The target was a bacterial response regulatory domain-containing protein.

Target sequence: MCRVLVIDDEEDVRVALQRRLAREGHKVSTEGTEAQALETISASEPPFDIVLTDMLMENSDSGLNILKAVVSRDIFTEVIVLTAYGNVANAVECMKHGAFDYVEKNVPGVDVYELIVLKVDQAMEQRRSTTQTVRKLEELRRNVDKSKRKK

Starting minibinder sequence: MSDELVERYVEVLLEKLEGEESLRRSLKRFIIVLRSTEDPEEKEEMKRRFKERSDEIFGIFARELREIERSE

The predicted pose of the binder on its target:
Amino acid sequence: MCRVLVIDDEEDVRVALQRRLAREGHKVSTEGTEAQALETISASEPPFDIVLTDMLMENSDSGLNILKAVVSRDIFTEVIVLTAYGNVANAVECMKHGAFDYVEKNVPGVDVYELIVLKVDQAMEQRRSTTQTVRKLEELRRNVDKSKRKK
Amino acid sequence: MSDELVERYVEVLLEKLEGEESLRRSLKRFIIVLRSTEDPEEKEEMKRRFKERSDEIFGIFARELREIERSE
Repeated sequence: MCRVLVIDDEEDVRVALQRRLAREGHKVSTEGTEAQALETISASEPPFDIVLTDMLMENSDSGLNILKAVVSRDIFTEVIVLTAYGNVANAVECMKHGAFDYVEKNVPGVDVYELIVLKVDQAMEQRRSTTQTVRKLEELRRNVDKSKRKK
Repeated sequence: MSDELVERYVEVLLEKLEGEESLRRSLKRFIIVLRSTEDPEEKEEMKRRFKERSDEIFGIFARELREIERSE
């Protein structure tokens, strides 16, 4: 289970993704505009685990703006970019900025929602690995501090 | 805190985190986004949040990190 933000200007996409990811046990929030998404990301507490964002909304670089806001809020949140079929150039730019992956929407013969579920699972695995390392480092520091005090 | 100091800070962390590829990826991503952020106010807030979080997470490396700050 993870906290997922879905950002896409098409209501049908938001509803379908929310339903499909909730079936997997995820807690899903949705936003329909870049402006609303930026506010939600900035105010999130705790931060989201996964952000799924459409590449093109108000601006041709809305996905990149979302990615930057996500990284600014929490360096561990993973971003998956949704892009139109046959139009991957902007998704490549997001990948250069560290998006976890991208998914082409509306590919004929492809169940895009099942593919998105797979990508979310993969991103959660990476995020879980990071979180485990973070906890280990925090615990090691605390143990060193206690040891110096006791002895 | 200068952008250059943050980048040196991350370089030290990456040296300490050999084999921790998921965490290393997150640190590298942060630097890429920091470099591409033009608004000075946003950039300073990014650096402030990073430093706070880094102090919490990487306190075990505090001595090495403090030496970087003094060389600046």

All structures were computed, and whether a change strengthened, weakened or preserved binding was predicted rather than measured.

The first variant altered the starting binder, which served as the reference, with L27P, I32V and I60V. L27 had grazed target I75, I32 had rested against target H97, and I60 against target L140, R141 and V144. The set was predicted to be severely damaging and was discarded. No reliable complex emerged. Proline may have distorted helix 2, while both valines offered less nonpolar surface.

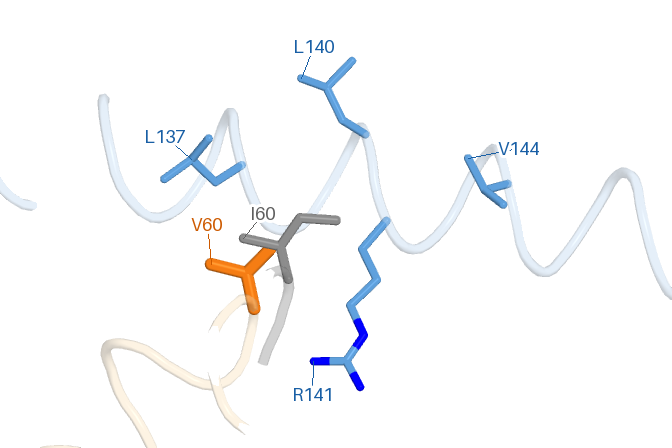
Binder substitution I60V near target L137, L140, R141 and V144, with the old side chain gray, the new one orange and target residues blue. Here and below, any dashes link polar atoms that lie close in one sampled model; the text goes by what most predictions agree on, which may be fewer bonds.

The next variant combined S26E, I32L and S36D. S26 had lain against target F76, I32 against H97, and S36 had hydrogen-bonded to target K68 and H97. The calculation strongly disfavored it and could not place the binder with confidence. A charged glutamate beside the F76 ring was one possible cause.

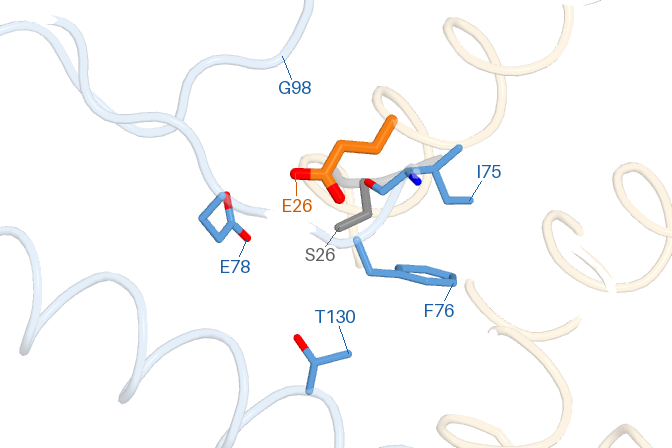
S26E with target I75, F76 and E78.

S36D was then paired with R49D and I57Y. Besides the S36 bonds to K68 and H97, this affected a hydrogen bond from R49 to the target S72 backbone and the packing of I57 on target F76 and V134. Predicted affinity was lower. D36 formed a salt bridge with K68 and Y57 kept both partners, but D49 had no stable contact, and binder R53 approached the like-charged target R73. These changes may have outweighed the new bridge.

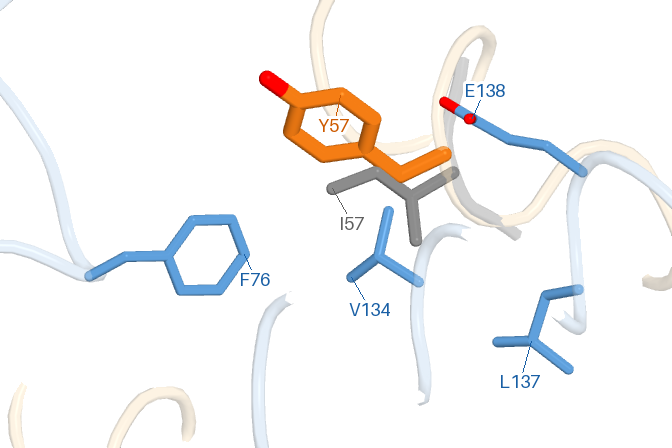
I57Y with target F76, V134 and L137.

Another variant carried R29L, R53F and D55E. R29 had packed on target V71 and G98, hydrogen-bonded to the I75 and T77 backbone, and formed a salt bridge with E78. R53 and D55 had only brushed target F76 and R141, respectively. It came out far behind in the prediction, with no dependable binding geometry. Leucine can make none of the polar bonds of R29, which probably contributed.

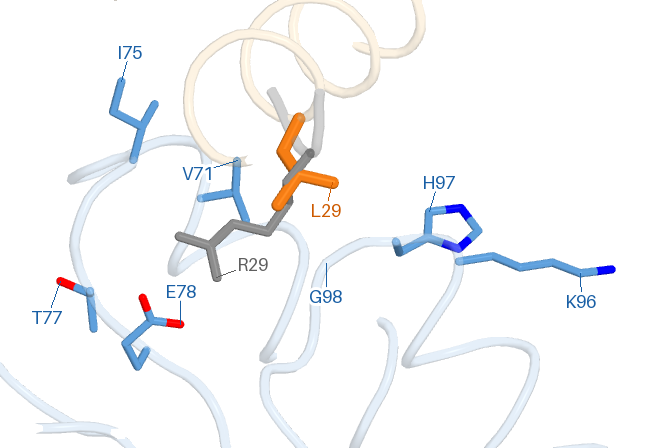
R29L with target V71, I75, T77, E78 and G98.

R29Q changed the same arginine, together with V33A and M46F. V33 had contacted target K68 and V71, and M46 target S72. This combination was predicted to be highly deleterious, and the complex was uncertain. Glutamine can donate hydrogen bonds but has no charge to pair with E78, and alanine would cover less of V71.

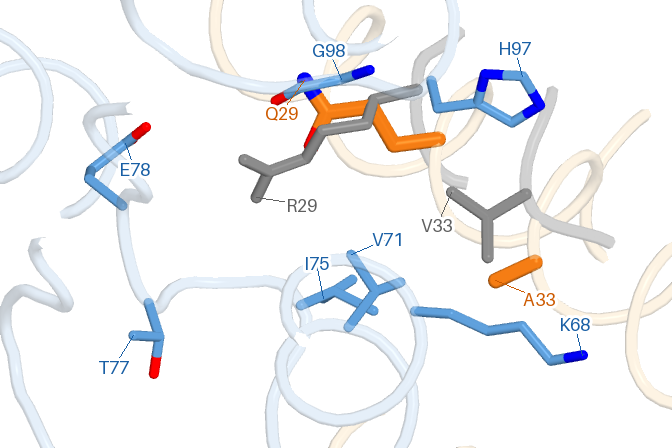
R29Q and V33A with target K68, V71, I75, T77 and E78.

I32K, M46A and I57S replaced nonpolar residues that had touched target H97, S72, and F76 and V134, respectively. The variant was favored by the calculation and became the reference. K32 hydrogen-bonded to the target K96 backbone, while A46 and S57 kept their predecessors' partners. Binder F30 gained contact with V71, F50 with I75 and I60 with L137, although S36 lost its bond to H97. The smaller side chains may have let helix 3 settle more snugly.

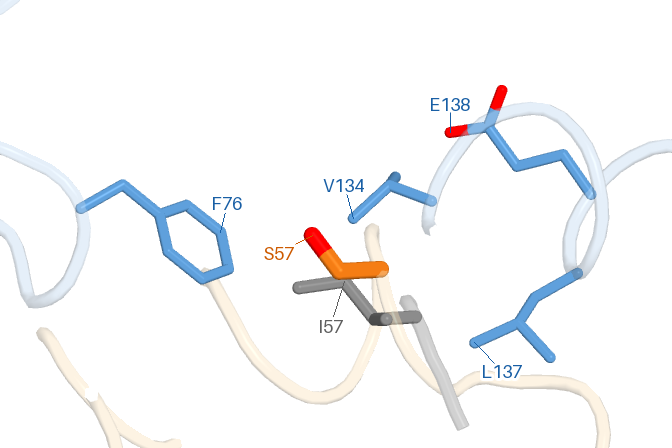
I57S with target F76, V134 and L137.

On this background, E20Y, R25K and R53Y were tested. E20 had packed on and hydrogen-bonded to target T133, R25 now barely reached target Q126, and R53 bridged to target D74 while lying against F76. Predicted affinity was much lower, and no credible arrangement was found. Tyrosine could not supply the positive charge that complemented D74, one plausible factor.

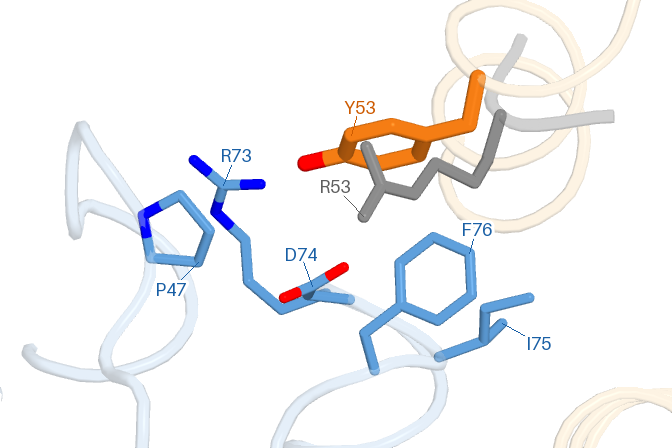
R53Y with target R73, D74, I75 and F76.

The following variant contained L23Q, R49M and R53Q. L23 had nestled against target F76, T130 and T133. R49 had bonded to the target S42 backbone and lain along R73, and R53 had engaged D74 and F76. The calculation disfavored the set heavily, leaving the binder's position unresolved. Placing a polar amide against F76 while removing both arginines probably weakened nonpolar and polar contacts together.

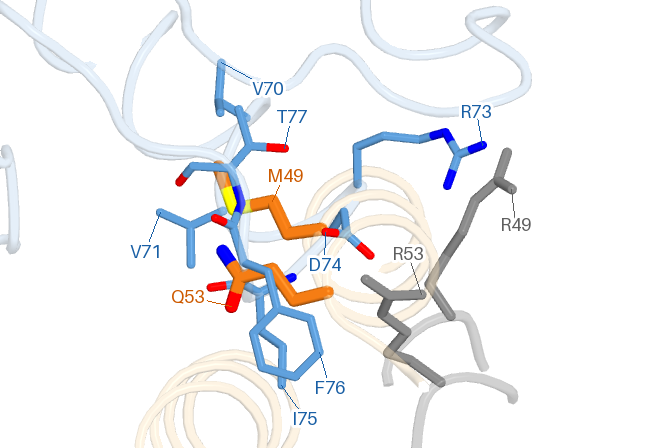
R49M and R53Q, superimposed on the reference pose, with target R73, D74, I75 and F76.

S22N, T37L and R53K came next. S22 had touched target Q126, T37 had no lasting partner, and R53 had contacted D74 and F76. The combination was predicted to be beneficial and was adopted as the reference. N22 added a hydrogen bond to target S129, and L37 packed on K68. K53 retained the D74 salt bridge and F76 contact and also reached I75. Keeping the charge while adding peripheral contacts may explain the gain.

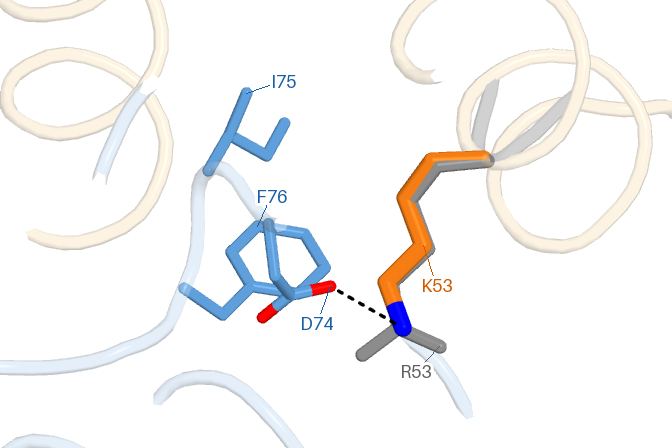
R53K with target D74, I75 and F76.

R29K, R49K and F58Y were then introduced. R29 had bonded to the backbone of target I75, T77 and G98 and bridged to E78. R49 had bonded to S42 and bridged to target E45, and F58 had rested on L137. The variant fell far behind in the prediction. K29 kept the salt bridge but lost the G98 hydrogen bond. K49 lost S42 and E45 yet remained beside the positive R73, and Y58 made only glancing contacts. Charge alone apparently could not replace the longer, branched hydrogen-bonding group of arginine.

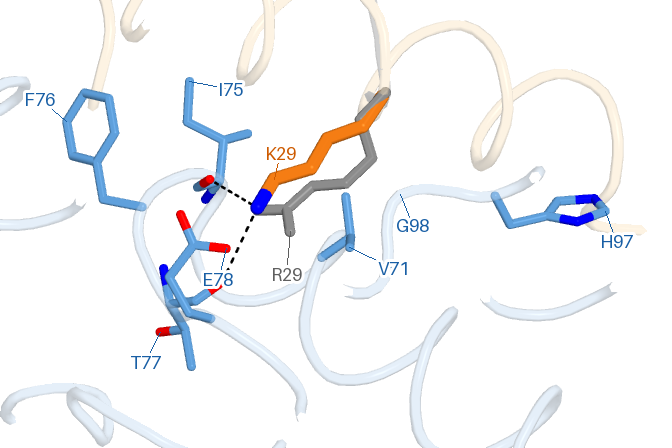
R29K with target I75, T77, E78 and G98.

Another set comprised F30N, L37V and F61Y. F30 had covered target V71 and I75, L37 had touched K68, and F61 had touched L137. It was predicted to be very damaging. N30 hydrogen-bonded to the V71 backbone and still met I75, but V37 lost K68 and Y61 scarcely reached L137. Binder S26, S36 and A46 also lost contacts. A new hydrogen bond seemed poor compensation for reduced nonpolar packing.

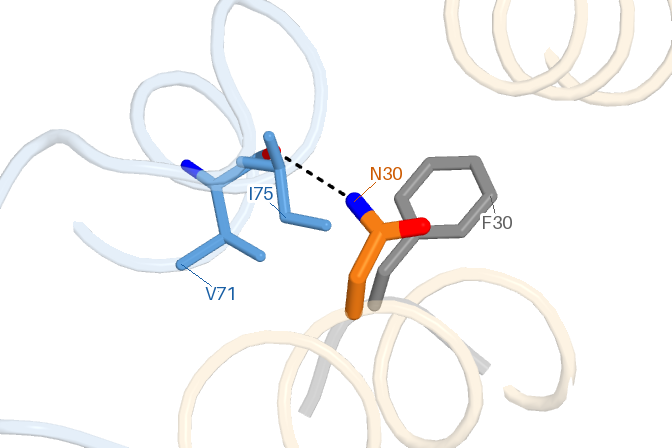
F30N with target V71 and I75.

Y9M, S26P and K28R followed. Of the original residues, only S26 had a steady target partner, F76. This variant came out ahead in the prediction and became the reference. P26 packed on both I75 and F76, whereas M9 and R28 made no stable target contact. Binder N22 gained hydrogen bonds to the S129 backbone, T130 and T133, while E20 lost its bond to T133. The compact, nonpolar proline ring plausibly suited this patch, although its effect was not isolated.

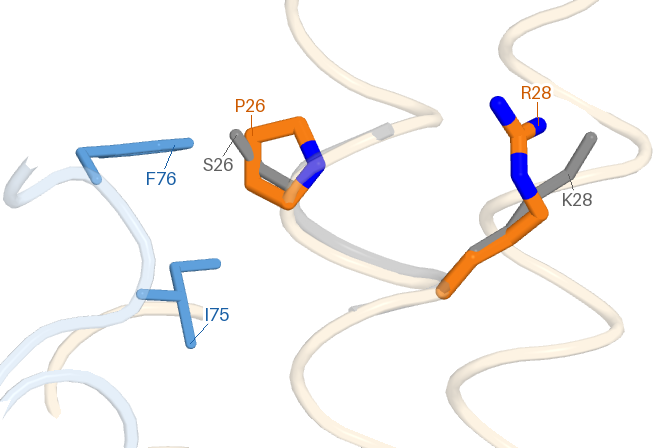
S26P and K28R with target I75 and F76.

R49P, F50N and E56D all lay in helix 3. R49 had engaged target S42, E45 and R73, F50 had packed on I75, and E56 had no regular partner. The calculation strongly disfavored the variant and yielded no trustworthy complex. Proline would remove the arginine's bonds and could disrupt the helix, and asparagine is a poor match for I75.

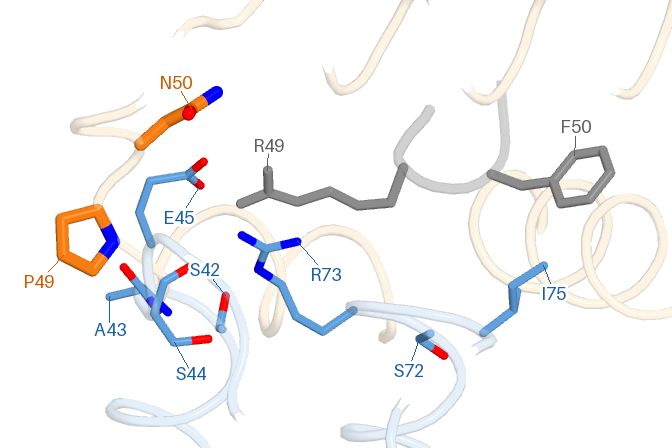
R49P and F50N, superimposed on the reference pose, with target S42, E45, R73 and I75.

The next substitutions were E20F, F30M and S57D. E20 had lain against target T133, F30 against V71 and I75, and S57 against F76 and V134. Predicted affinity was lower. F20 extended to L137, but M30 lost V71, D57 lost F76, and binder S36 no longer bonded to K68. Added packing at the edge apparently did not offset these more central losses.

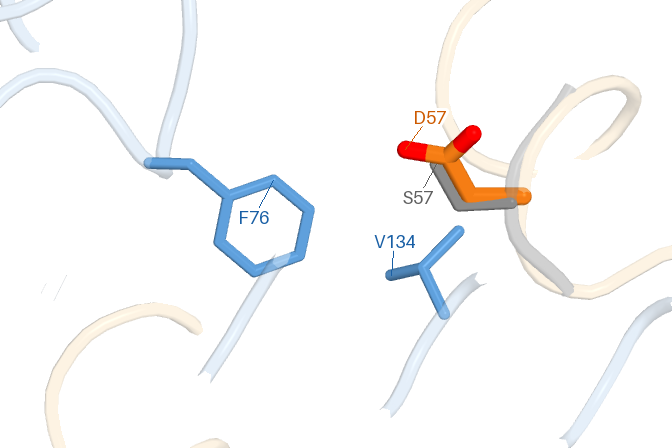
S57D with target F76 and V134.

R25L, F30L and A46Q altered a marginal contact with target Q126, the packing on V71 and I75, and a contact with S72, respectively. The set was predicted to be strongly deleterious, and its placement was unreliable. Leucine may have covered less than the phenylalanine ring, and glutamine may have crowded S72.

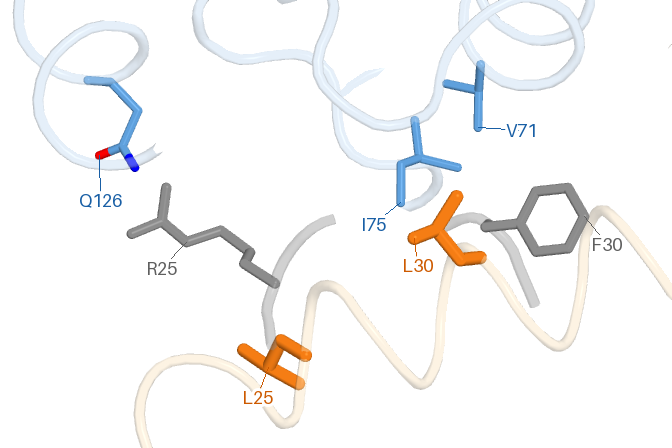
R25L and F30L, superimposed on the reference pose, with target V71, I75 and Q126.

R29L was revisited alongside R25Y and F58I. R29 had held its network with target I75, T77, E78 and G98. R25 had only skimmed Q126, and F58 had skimmed I75, F76 and L137. The variant trailed far behind in the prediction, without a well-defined complex. As with the earlier replacements of R29, loss of its polar bonds was a likely contributor.

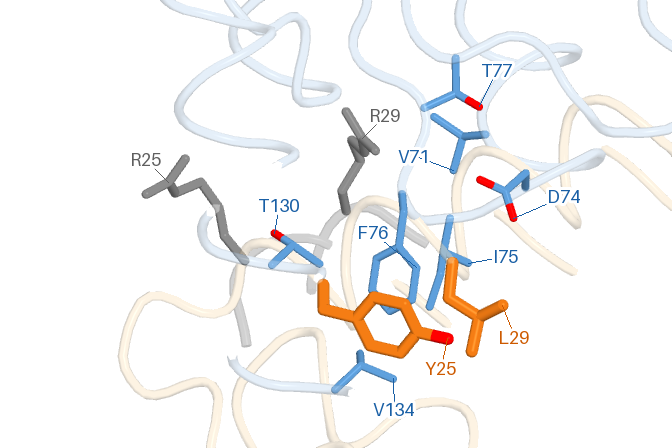
R29L and R25Y, superimposed on the reference pose, with target V71, I75, F76 and T77.

A further variant combined E20Q, P26R and F58L. E20 had touched target T133, P26 had packed on I75 and F76, and F58 had been peripheral. Predicted affinity was markedly lower. Q20 kept T133, and L58 had no steady contact. R26 bridged to E78 and bonded to F76 and T130, but left I75 and approached the positive target R127. Binder N22 lost its bonds to the S129 backbone, T130 and T133, suggesting that the long arginine disturbed the neighboring fit.

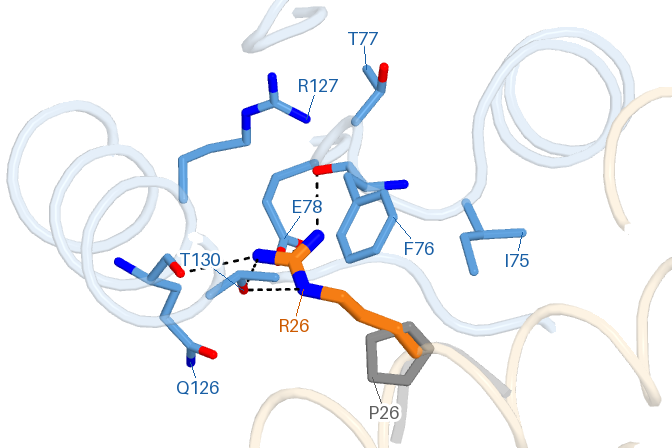
P26R with target I75, F76, E78, R127 and T130.

N22R was tested with L37P and F50M. N22 had hydrogen-bonded to target S129, T130 and T133, L37 had lain on K68, and F50 on I75. The calculation disfavored this set by a wide margin and gave no convincing binding mode. Arginine was probably too long to reproduce the asparagine's close bonds, and the other substitutions may have thinned the packing.

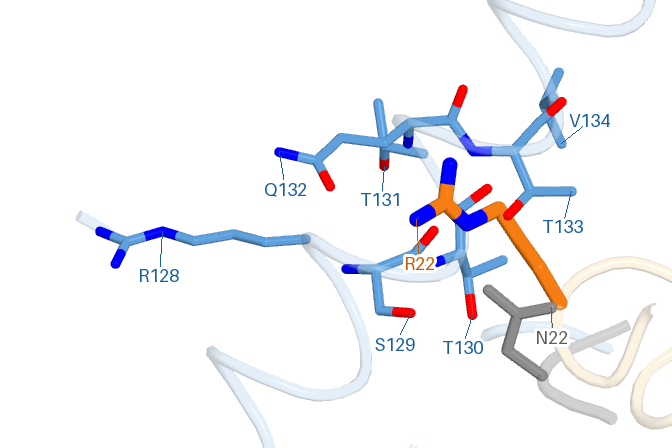
N22R, superimposed on the reference pose, with target S129, T130 and T133.

F30L was also combined with S36N and I60D. F30 had packed on target V71 and I75, S36 had bonded to K68, and I60 had contacted L137, L140 and R141. The variant was predicted to be severely damaging, and the binder could not be positioned reliably. Aspartate would put a charge against the target leucines, perhaps compounding the loss of the F30 ring.

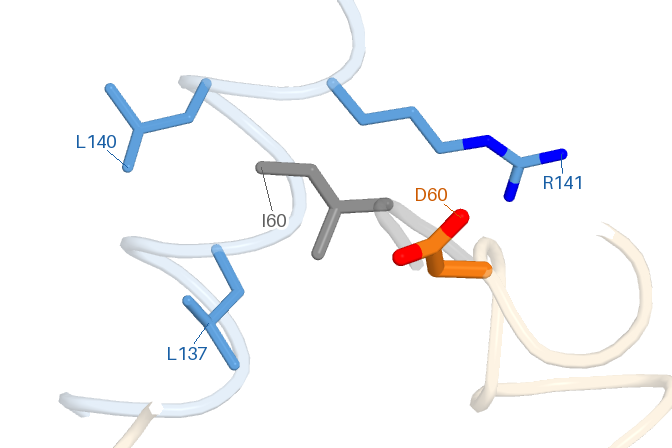
I60D, superimposed on the reference pose, with target L137, L140 and R141.

The best design overall was the variant that added Y9M, S26P and K28R to the previously retained I32K, M46A, I57S, S22N, T37L and R53K. It came out far ahead of the starting binder in the prediction, with a confidently modelled interface.

Final sequence: MSDELVERMVEVLLEKLEGEENLRRPLRRFIKVLRSLEDPEEKEEAKRRFKEKSDESFGIFARELREIERSE

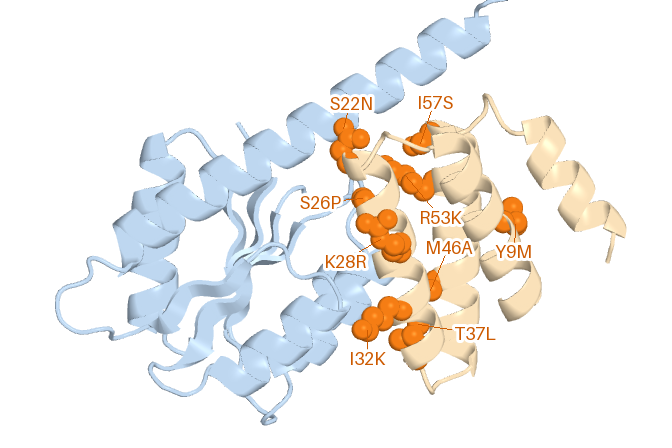
The final complex, with the target pale blue, the binder pale orange and side chains that differ from the start shown as orange spheres.

Because substitutions were always made in groups, preferences at individual positions remain inferences. The predictions favored nonpolar coverage of target V71, I75 and F76 by binder L23, P26, F30, V33 and F50, with I60 against target L137 and L140. They also favored arginine at binder position 29, which paired with target E78 and bonded to the surrounding backbone, and arginine at 49, which reached S42 and E45. Every variant that replaced R29, F30 or R49 fell behind, even when lysine preserved the charge.

Around this core, the predictions favored a positive residue at binder position 53 for target D74, lysine at 32 for the K96 backbone, and asparagine at 22 for S129, T130 and T133. Binder S36 and L37 suited target K68, and the favored design had small side chains at 26, 46 and 57. The calculations argued against long charged residues at 26, polar replacements of the core nonpolar residues, proline at 27, 37 or 49, and new salt bridges gained at the expense of existing contacts.